# Tuning a nanobody against an Smr domain protein

The target is an Smr domain-containing protein from an unclassified Ferrovum, possibly just one domain of it: MPTAHTSYIKIDLERGQPTVEEAIDFFEGYLIRAEELKVRALLVLHGYGSSGQGGYIRRRFRELLLTNEWANRVNEYIFGEECKHLTGLKLSALLRKELNKERFINNPGCTLLLLKHIELRF

The starting binder is a nanobody: EVQLVESGGGLVQPGGSLRLSCAASGGDADVYRMGWFRQAPGKEREFVAAIVSLADVTAYADSVKGRFTISADNSKNTAYLQMNSLKPEDTAVYYCAKTFGSRATDWGQGTLVTVSS

Predicted structure:
């Protein structure tokens, strides 16, 4: 029951060489915006440690996922290096194309988030 | 269906150490995504530690950072929690769980850890 015109947001947490704290703040802003716009997926580019603050950003971001910091908004997360294929994931054609472009499969530099839907409020 | 069995709990003095094991068996018995949780008497179950072993990512509750270490041996389908510098506040029933996203999909029966003089 995702909306037909909602696909994904791609977020580059390393753009502008932020500190770890700034990168997490940027992510949280995008998470709120995605919920407001009813976007169902975030493709997060955080690198894997070969440049600047990339290794620390990746580590902190993924630690926060594992501790369920955003569990009220994030339903599932998939680390690129865990993903062997995209079969079985409910992904739009546009998102599948973007995941192929970023070489998501087996890629430790990115994480895919599937967001909770807020339209069921009973 | 997967079965998770915790072991290694017991009575230990403050400052001591214990190693908990969580053996997975049955269908989907991998330990790729595992967590440890604990529940003290009269309290809600709380997060302790998690691992995503294929990504080499671990995370810990603040109350146990630096003292506890989660690990996994995928060849034995077993996850571990090494608990050092134990405090009376660590007294609880410890549960392992398979996790998926923010949810635990399968739980063990629990093993009691008592930290007391």

The target site combines helical residues (R58, R60, R62, E63, L66, T67, E81, E82), a strand from N75 to F79, and loop residues N68, A71, N72 and V74. The binder starts with R33 of CDR1 against target Y77 and E82, CDR2 over L66 and F79, and CDR3 beside A71 and E76.

Every structure and outcome here is computed, not measured. All mutations are in the binder, and numbering runs sequentially along each chain rather than following an antibody scheme.

## 1. CDR2 and CDR3

I need a binder at least as good as the starting design. Does V to W at position 52 plus F to R at 100 clear that bar?

Prediction: No, it falls far short. Binder V52 sits against target L66, F79 and E82, and F100 against E76. The variant has no reliable placement; tryptophan may be too bulky for valine's spot.

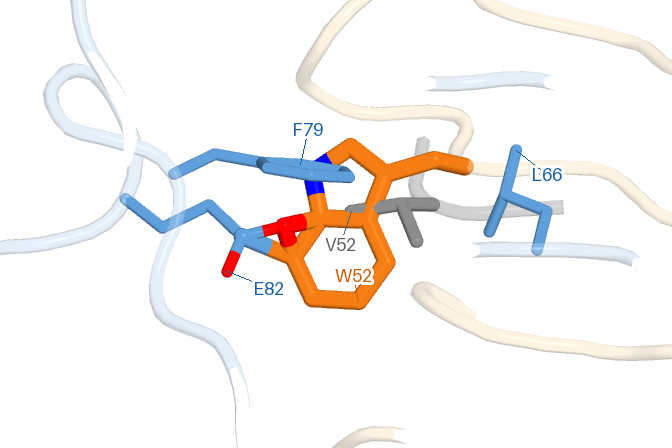
V to W at 52 near target L66, F79 and E82, with the old side chain gray, the new one orange and target residues blue. In every panel, a dashed line is a polar contact in that particular model; the text goes by what most predictions agree on, which may be fewer bonds.

## 2. CDR2 and CDR3

Does V to S at position 57 plus T to Y at 105 strengthen predicted binding?

Prediction: Yes, it does. Valine rests on target R62 and L66, whereas serine only grazes them and F79. Neither residue at 105 makes steady contact, but binder K65 gains a salt bridge to target E63. The smaller side chain may let the binder settle differently. This becomes the running best.

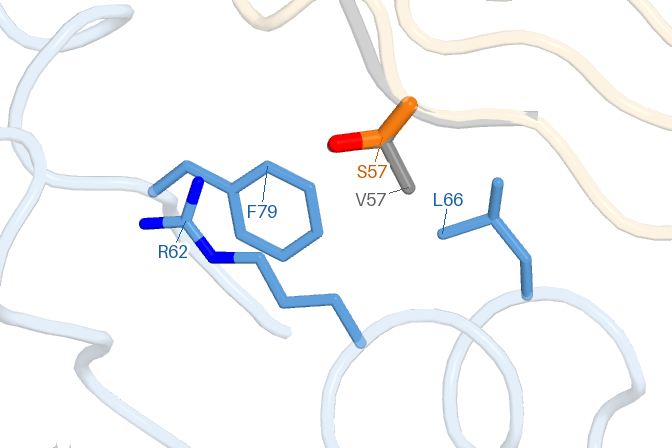
V to S at 57, with target R62, L66 and F79.

## 3. CDR2 and CDR3

True or false: A to Q at position 55 plus S to Y at 102 would outperform the running best.

Prediction: False, it would badly underperform. The binder docks differently. Position 55 trades target F79 and E81 for E82, and 102 loses N68 and A71. Both larger side chains may fit the original arrangement poorly.

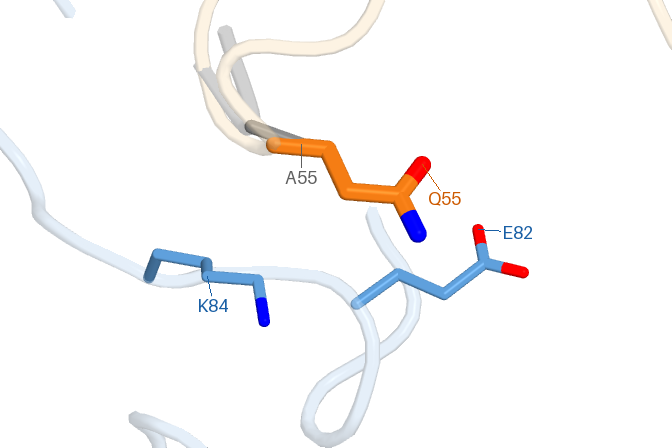
A to Q at 55, with target E82 and K84, the old binder overlaid on the new pose.

## 4. CDR3

Does G to F at position 101 plus R to M at 103 at least match the running best?

Prediction: No, it falls short. Phenylalanine lies against target A71, V74, N75 and Y77, where glycine only skims the surface. Methionine, however, loses arginine's hydrogen bond to target N75 and salt bridge with E76. The added packing may not repay those polar losses.

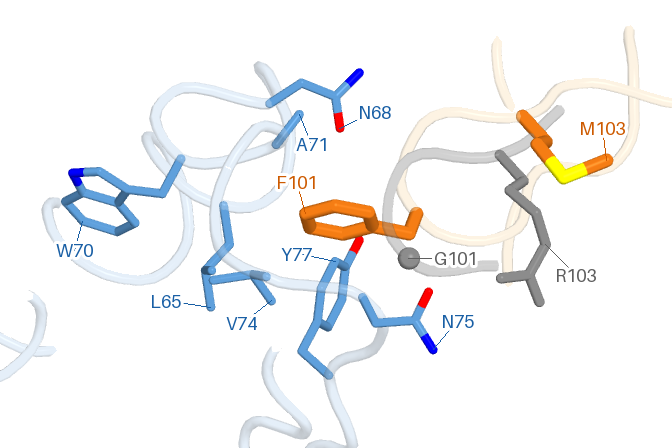
G to F at 101 and R to M at 103, with target residues including A71, V74, N75 and Y77.

## 5. CDR1 and CDR3

Do V to T at position 31, T to I at 99 and S to P at 102 strengthen predicted binding?

Prediction: Yes, stronger binding results. Position 31 still makes no steady contact, and I99 brushes target Y77. Where serine meets target N68 and A71, proline nestles against A71, V74, N75 and Y77, and its ring may steady the loop.

Binder F100 leaves target E76, but L54 reaches E82, and R103 gains packing and a backbone hydrogen bond with N68. All three mutations carry forward and share the credit.

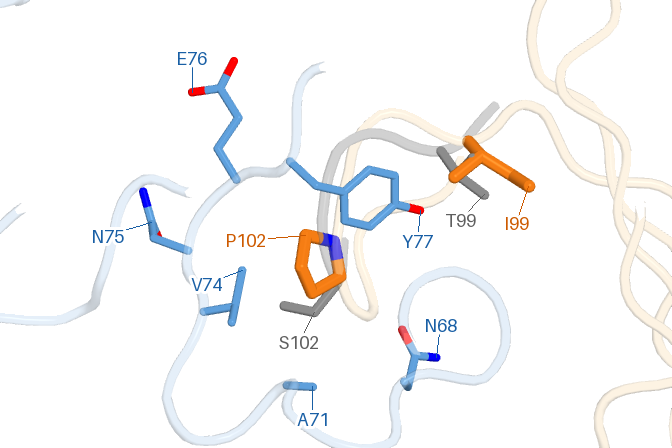
S to P at 102 and T to I at 99, with target residues including A71, V74, N75 and Y77.

## 6. CDR2 and CDR3

True or false: A to P at position 50, V to I at 52 and P to Q at 102 would beat the running best.

Prediction: False, it would trail far behind. No dependable complex emerges. The mutations disturb both the binder's seat near target L66 and proline's fit at A71 and Y77, so the cause is unresolved.

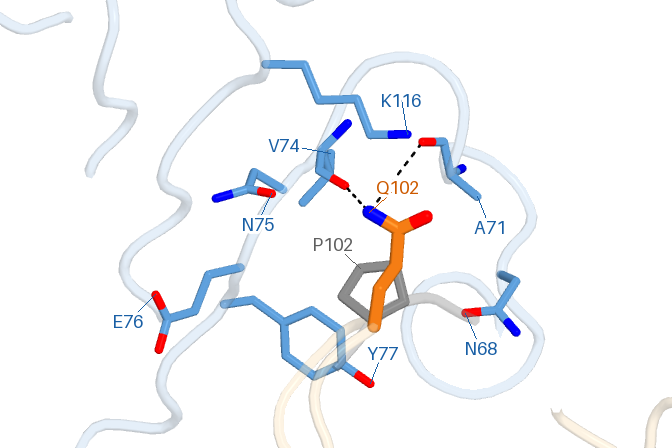
P to Q at 102, with target residues including A71, V74 and Y77.

## 7. CDR2

I need to at least equal the running best. Does S to A at position 57 plus T to L at 58 manage that?

Prediction: Yes, it roughly matches it. Alanine rests on target R62, replacing serine's light contacts. Leucine, like threonine, only grazes target L66, now also brushing E63, while binder L54 loses E82. Position 57 apparently can manage without a hydroxyl. The running best stays.

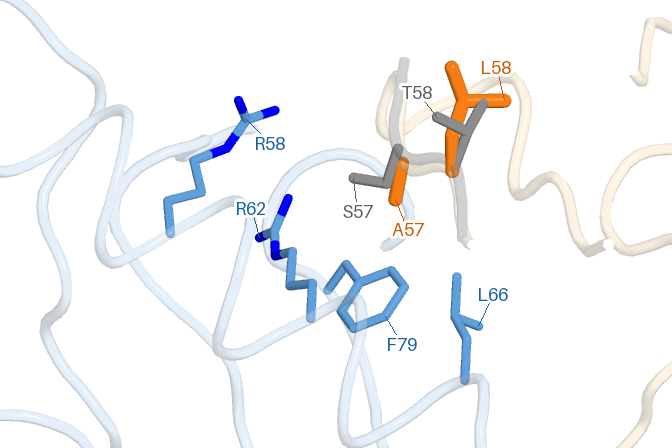
S to A at 57 and T to L at 58, with target R58, R62, L66 and F79.

## 8. CDR2 and CDR3

Do V to R at position 52, A to L at 55 and R to T at 103 improve predicted binding?

Prediction: No, binding weakens sharply. The variant finds no convincing position. Binder V52 and A55 both lie against target F79, where larger residues may crowd each other, and threonine probably cannot reproduce R103's hydrogen bond to target N72.

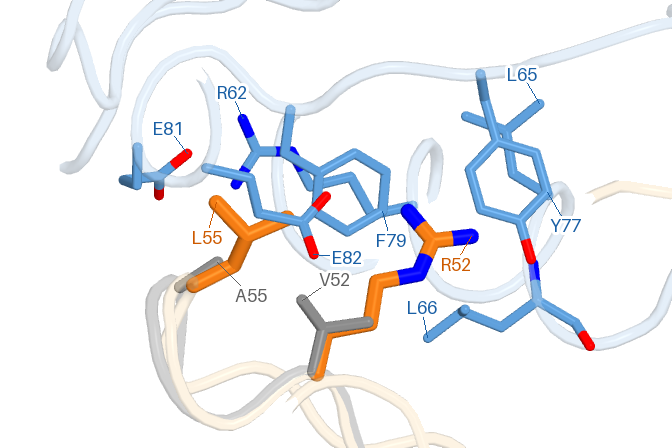
A to L at 55 and V to R at 52, overlaid on the earlier pose near target L66, F79, E81 and E82.

## 9. CDR2 and CDR3

True or false: A to Q at position 50, R to H at 103 and Y to F at 105 would outperform the running best.

Prediction: False, it would do far worse. Its placement is uncertain. In the running best, Y105 hydrogen-bonds to target N68, and phenylalanine lacks the necessary hydroxyl. Histidine also shortens the reach of 103, while glutamine adds bulk near target L66.

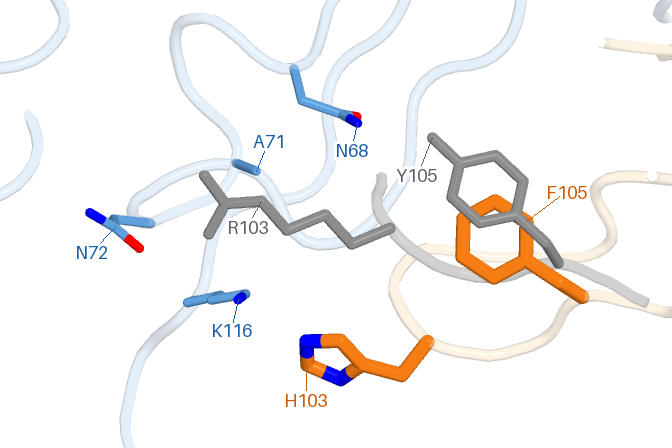
R to H at 103 and Y to F at 105, overlaid on the earlier pose near target N68, A71 and N72.

## 10. CDR2

Does A to R at position 55 plus S to H at 57 hold level with the running best?

Prediction: No, it falls far below. No trustworthy arrangement appears. Binder A55 hydrogen-bonds through its backbone to target R58, and S57 lies near R58 and R62. Larger residues may crowd this patch, and arginine could add charge repulsion.

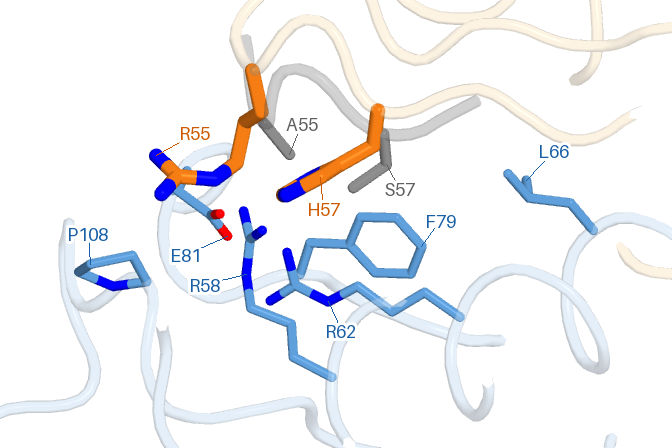
A to R at 55 and S to H at 57, overlaid on the earlier pose near target R58, R62, F79 and E81.

## 11. All three CDRs

Do R to G at position 33, A to F at 50 and R to Y at 103 tighten predicted binding?

Prediction: No, binding is much weaker. The complex is poorly defined. Glycine removes the side chain that lies on target Y77, hydrogen-bonds to its backbone and pairs with E82. That is plausibly costly, though bulk near target L66 and the loss of binder R103 may also matter.

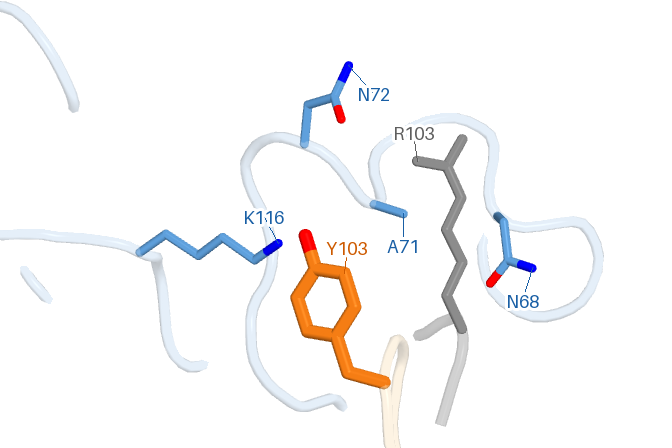
R to Y at 103, overlaid on the earlier pose near target N68, A71 and N72.

## 12. CDR1 and CDR3

True or false: R to N at position 33, I to L at 99 and G to T at 101 would surpass the running best.

Prediction: False, it would lag far behind. The variant cannot be placed reliably. All three original residues touch target Y77, although I99 and G101 do so lightly. Asparagine lacks the length and charge for R33's salt bridge with target E82.

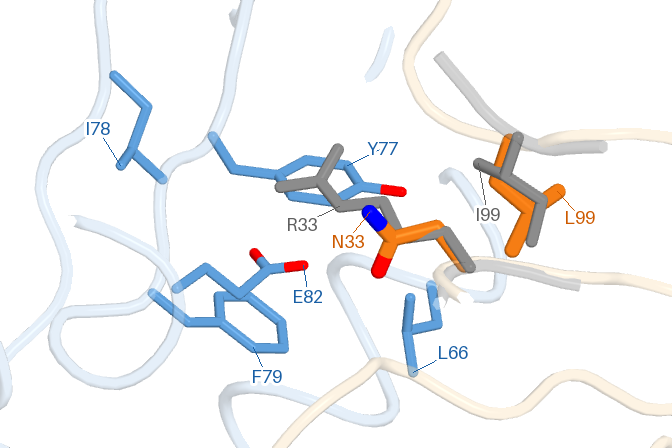
R to N at 33 and I to L at 99, overlaid on the earlier pose near target Y77, F79 and E82.

## 13. CDR1 and CDR3

I need a binder at least as good as the running best. Does Y to N at position 32 plus A to L at 104 qualify?

Prediction: Yes, and surpasses it. Tyrosine makes no steady contact, whereas asparagine hydrogen-bonds to target E82, already the partner of binder R33. Position 104 has no steady contact either way. The new bond is a plausible explanation, though it is not tested alone. Both mutations carry forward.

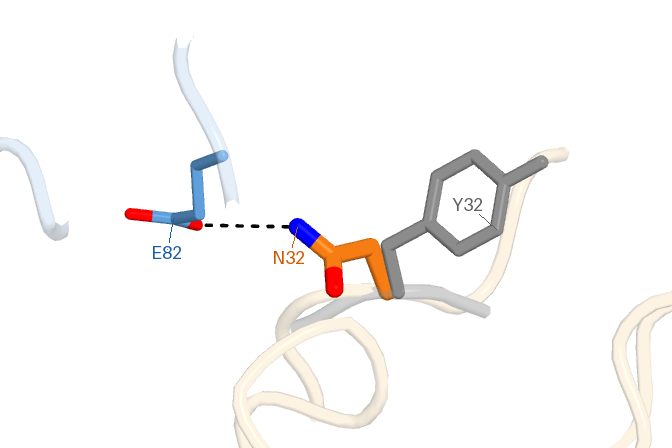
Y to N at 32, with target E82.

## 14. CDR2 and CDR3

Does V to R at position 52 plus P to L at 102 strengthen predicted binding?

Prediction: No, binding weakens greatly. R52 keeps valine's contacts, reaches target Y77 and forms a salt bridge with E82. Yet binder R33 loses its hold on both, suggesting that the arginines compete. Leucine at 102 exchanges target Y77 for N68.

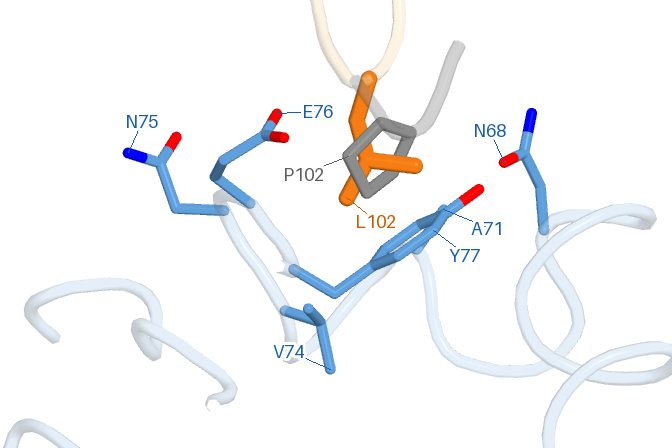
P to L at 102, with target residues including N68, A71, V74 and Y77.

## 15. CDR2 and CDR3

True or false: A to V at position 55 plus R to T at 103 would outperform the running best.

Prediction: False, it would badly underperform. Valine retains alanine's contacts with target R58, F79 and E81. Threonine loses the hydrogen bonds to target N68 and N72 and merely brushes A71, making 103 the likelier culprit.

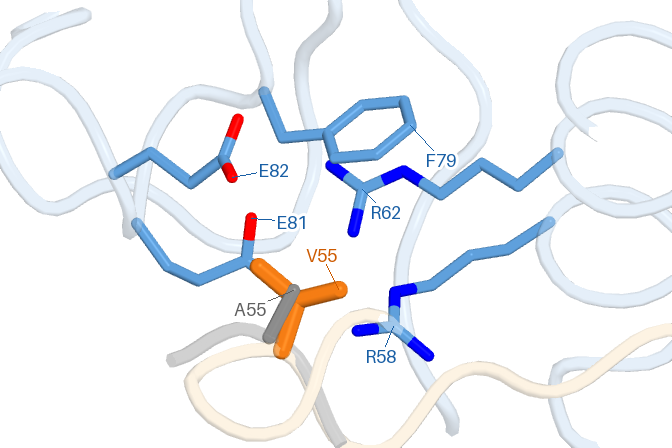
A to V at 55, with target residues including R58, F79 and E81.

## 16. CDR2 and CDR3

Does S to I at position 57 plus Y to N at 105 at least equal the running best?

Prediction: No, it falls far short. Position 57 shifts from target F79 to R62 and L66, and binder A50 also settles on L66. Meanwhile, asparagine loses tyrosine's hydrogen bond to target N68, and R103 lets go of N68 and A71. Extra CDR2 packing seems a poor exchange for that CDR3 grip.

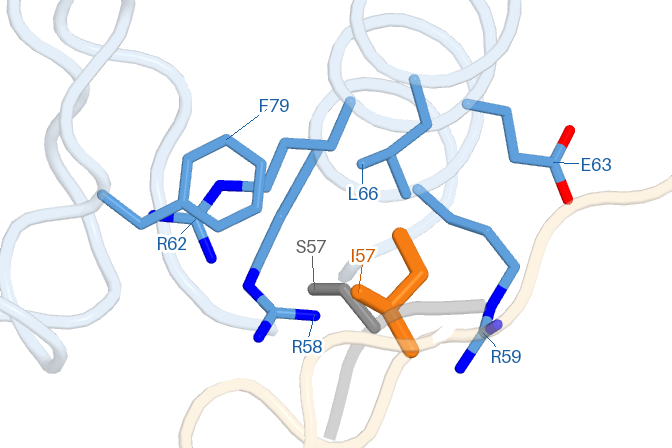
S to I at 57, with target residues including R62, L66 and F79.

## 17. CDR2 and CDR3

Does A to N at position 59 plus I to L at 99 improve predicted binding?

Prediction: No, binding drops steeply. No credible docking emerges. Binder A59 fits against target E63 and L66, possibly too snugly for asparagine. I99 only skims target Y77, so contacts say little about the leucine.

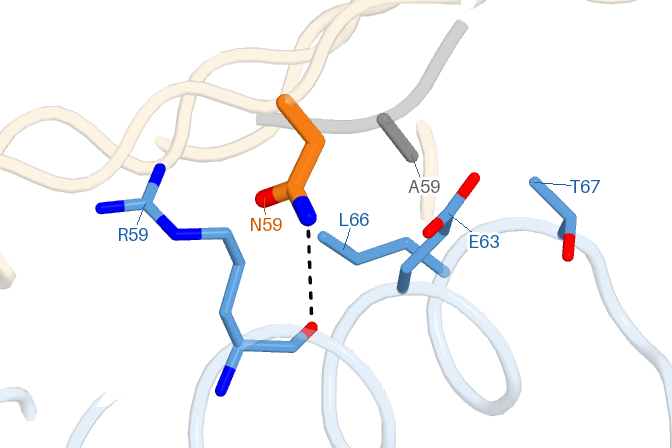
A to N at 59, with target R59, E63, L66 and T67.

## 18. CDR2 and CDR3

True or false: S to D at position 57, P to W at 102 and R to L at 103 would beat the running best.

Prediction: False, it would do far worse. Aspartate forms salt bridges with target R58 and R62 but approaches the like-charged E81. Tryptophan adds packing on target L65 and N68 and a hydrogen bond to V74's backbone. Leucine, however, keeps none of R103's contacts, which may outweigh those gains.

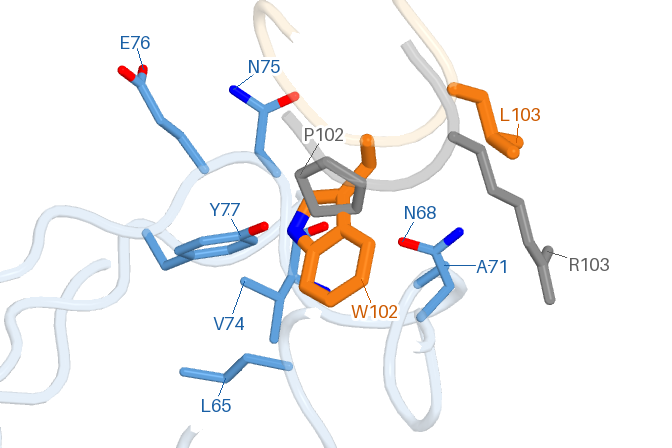
P to W at 102 and R to L at 103, with target residues including N68, A71, V74 and Y77.

## 19. CDR2 and CDR3

I need to match the running best or better. Does T to D at position 58 plus P to H at 102 get there?

Prediction: No, it misses by a wide margin. Its position on the target is unresolved. Aspartate puts a negative charge where threonine grazes target E63 and L66, while histidine replaces the compact proline against target A71, V74, N75 and Y77. Either could hurt.

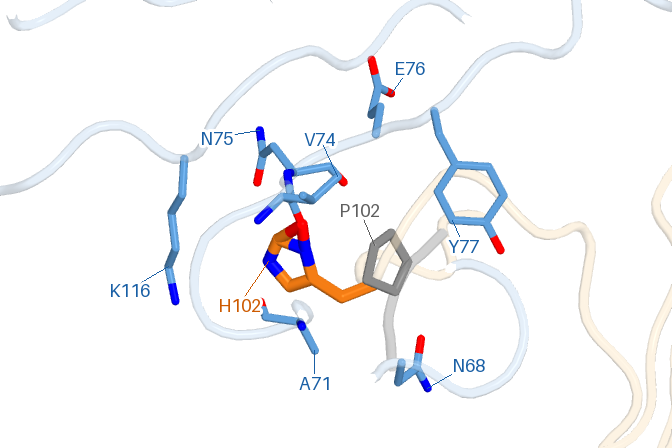
P to H at 102, with target residues including A71, V74, N75 and Y77.

## What this target wants

The overall best is variant 13: EVQLVESGGGLVQPGGSLRLSCAASGGDADTNRMGWFRQAPGKEREFVAAIVSLADSTAYADSVKGRFTISADNSKNTAYLQMNSLKPEDTAVYYCAKIFGPRLYDWGQGTLVTVSS

It carries T31, N32, S57, I99, P102, L104 and Y105, and is predicted to bind far better than the start, with a confidently modelled interface.

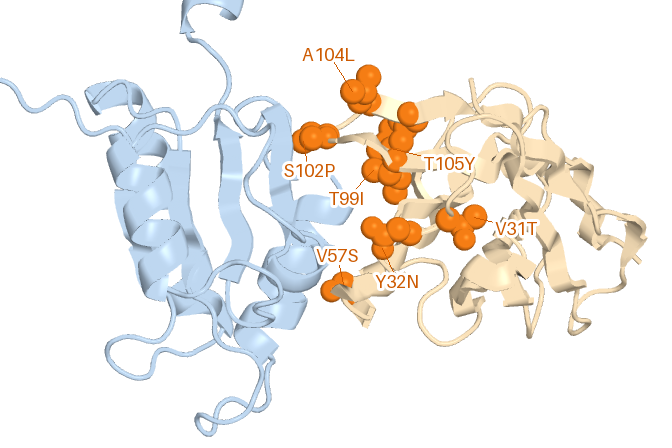
The final complex, with the target pale blue, the binder pale orange and side chains that differ from the start as orange spheres.

Because mutations come in groups, each position's role is an inference. In CDR1, the predictions favor a long, positive R33 bridging target Y77 and E82, with a polar N32 also bonding to E82.

In CDR2, they favor compact side chains: V52 against target L66 and F79, A55 against F79 and E81, A59 against E63 and L66, and serine or perhaps alanine at 57. The framework adds F47 on target T67 and K65 paired with E63.

In CDR3, they favor P102 against target A71, V74, N75 and Y77, R103 hydrogen-bonding to N68 and N72, and the hydroxyl-bearing Y105 at N68.

The predictions argue against adding bulk at binder positions 50, 52, 55, 57 or 59, and against replacing R33, P102 or R103. New contacts do not rescue the variants that give up either arginine's polar interactions.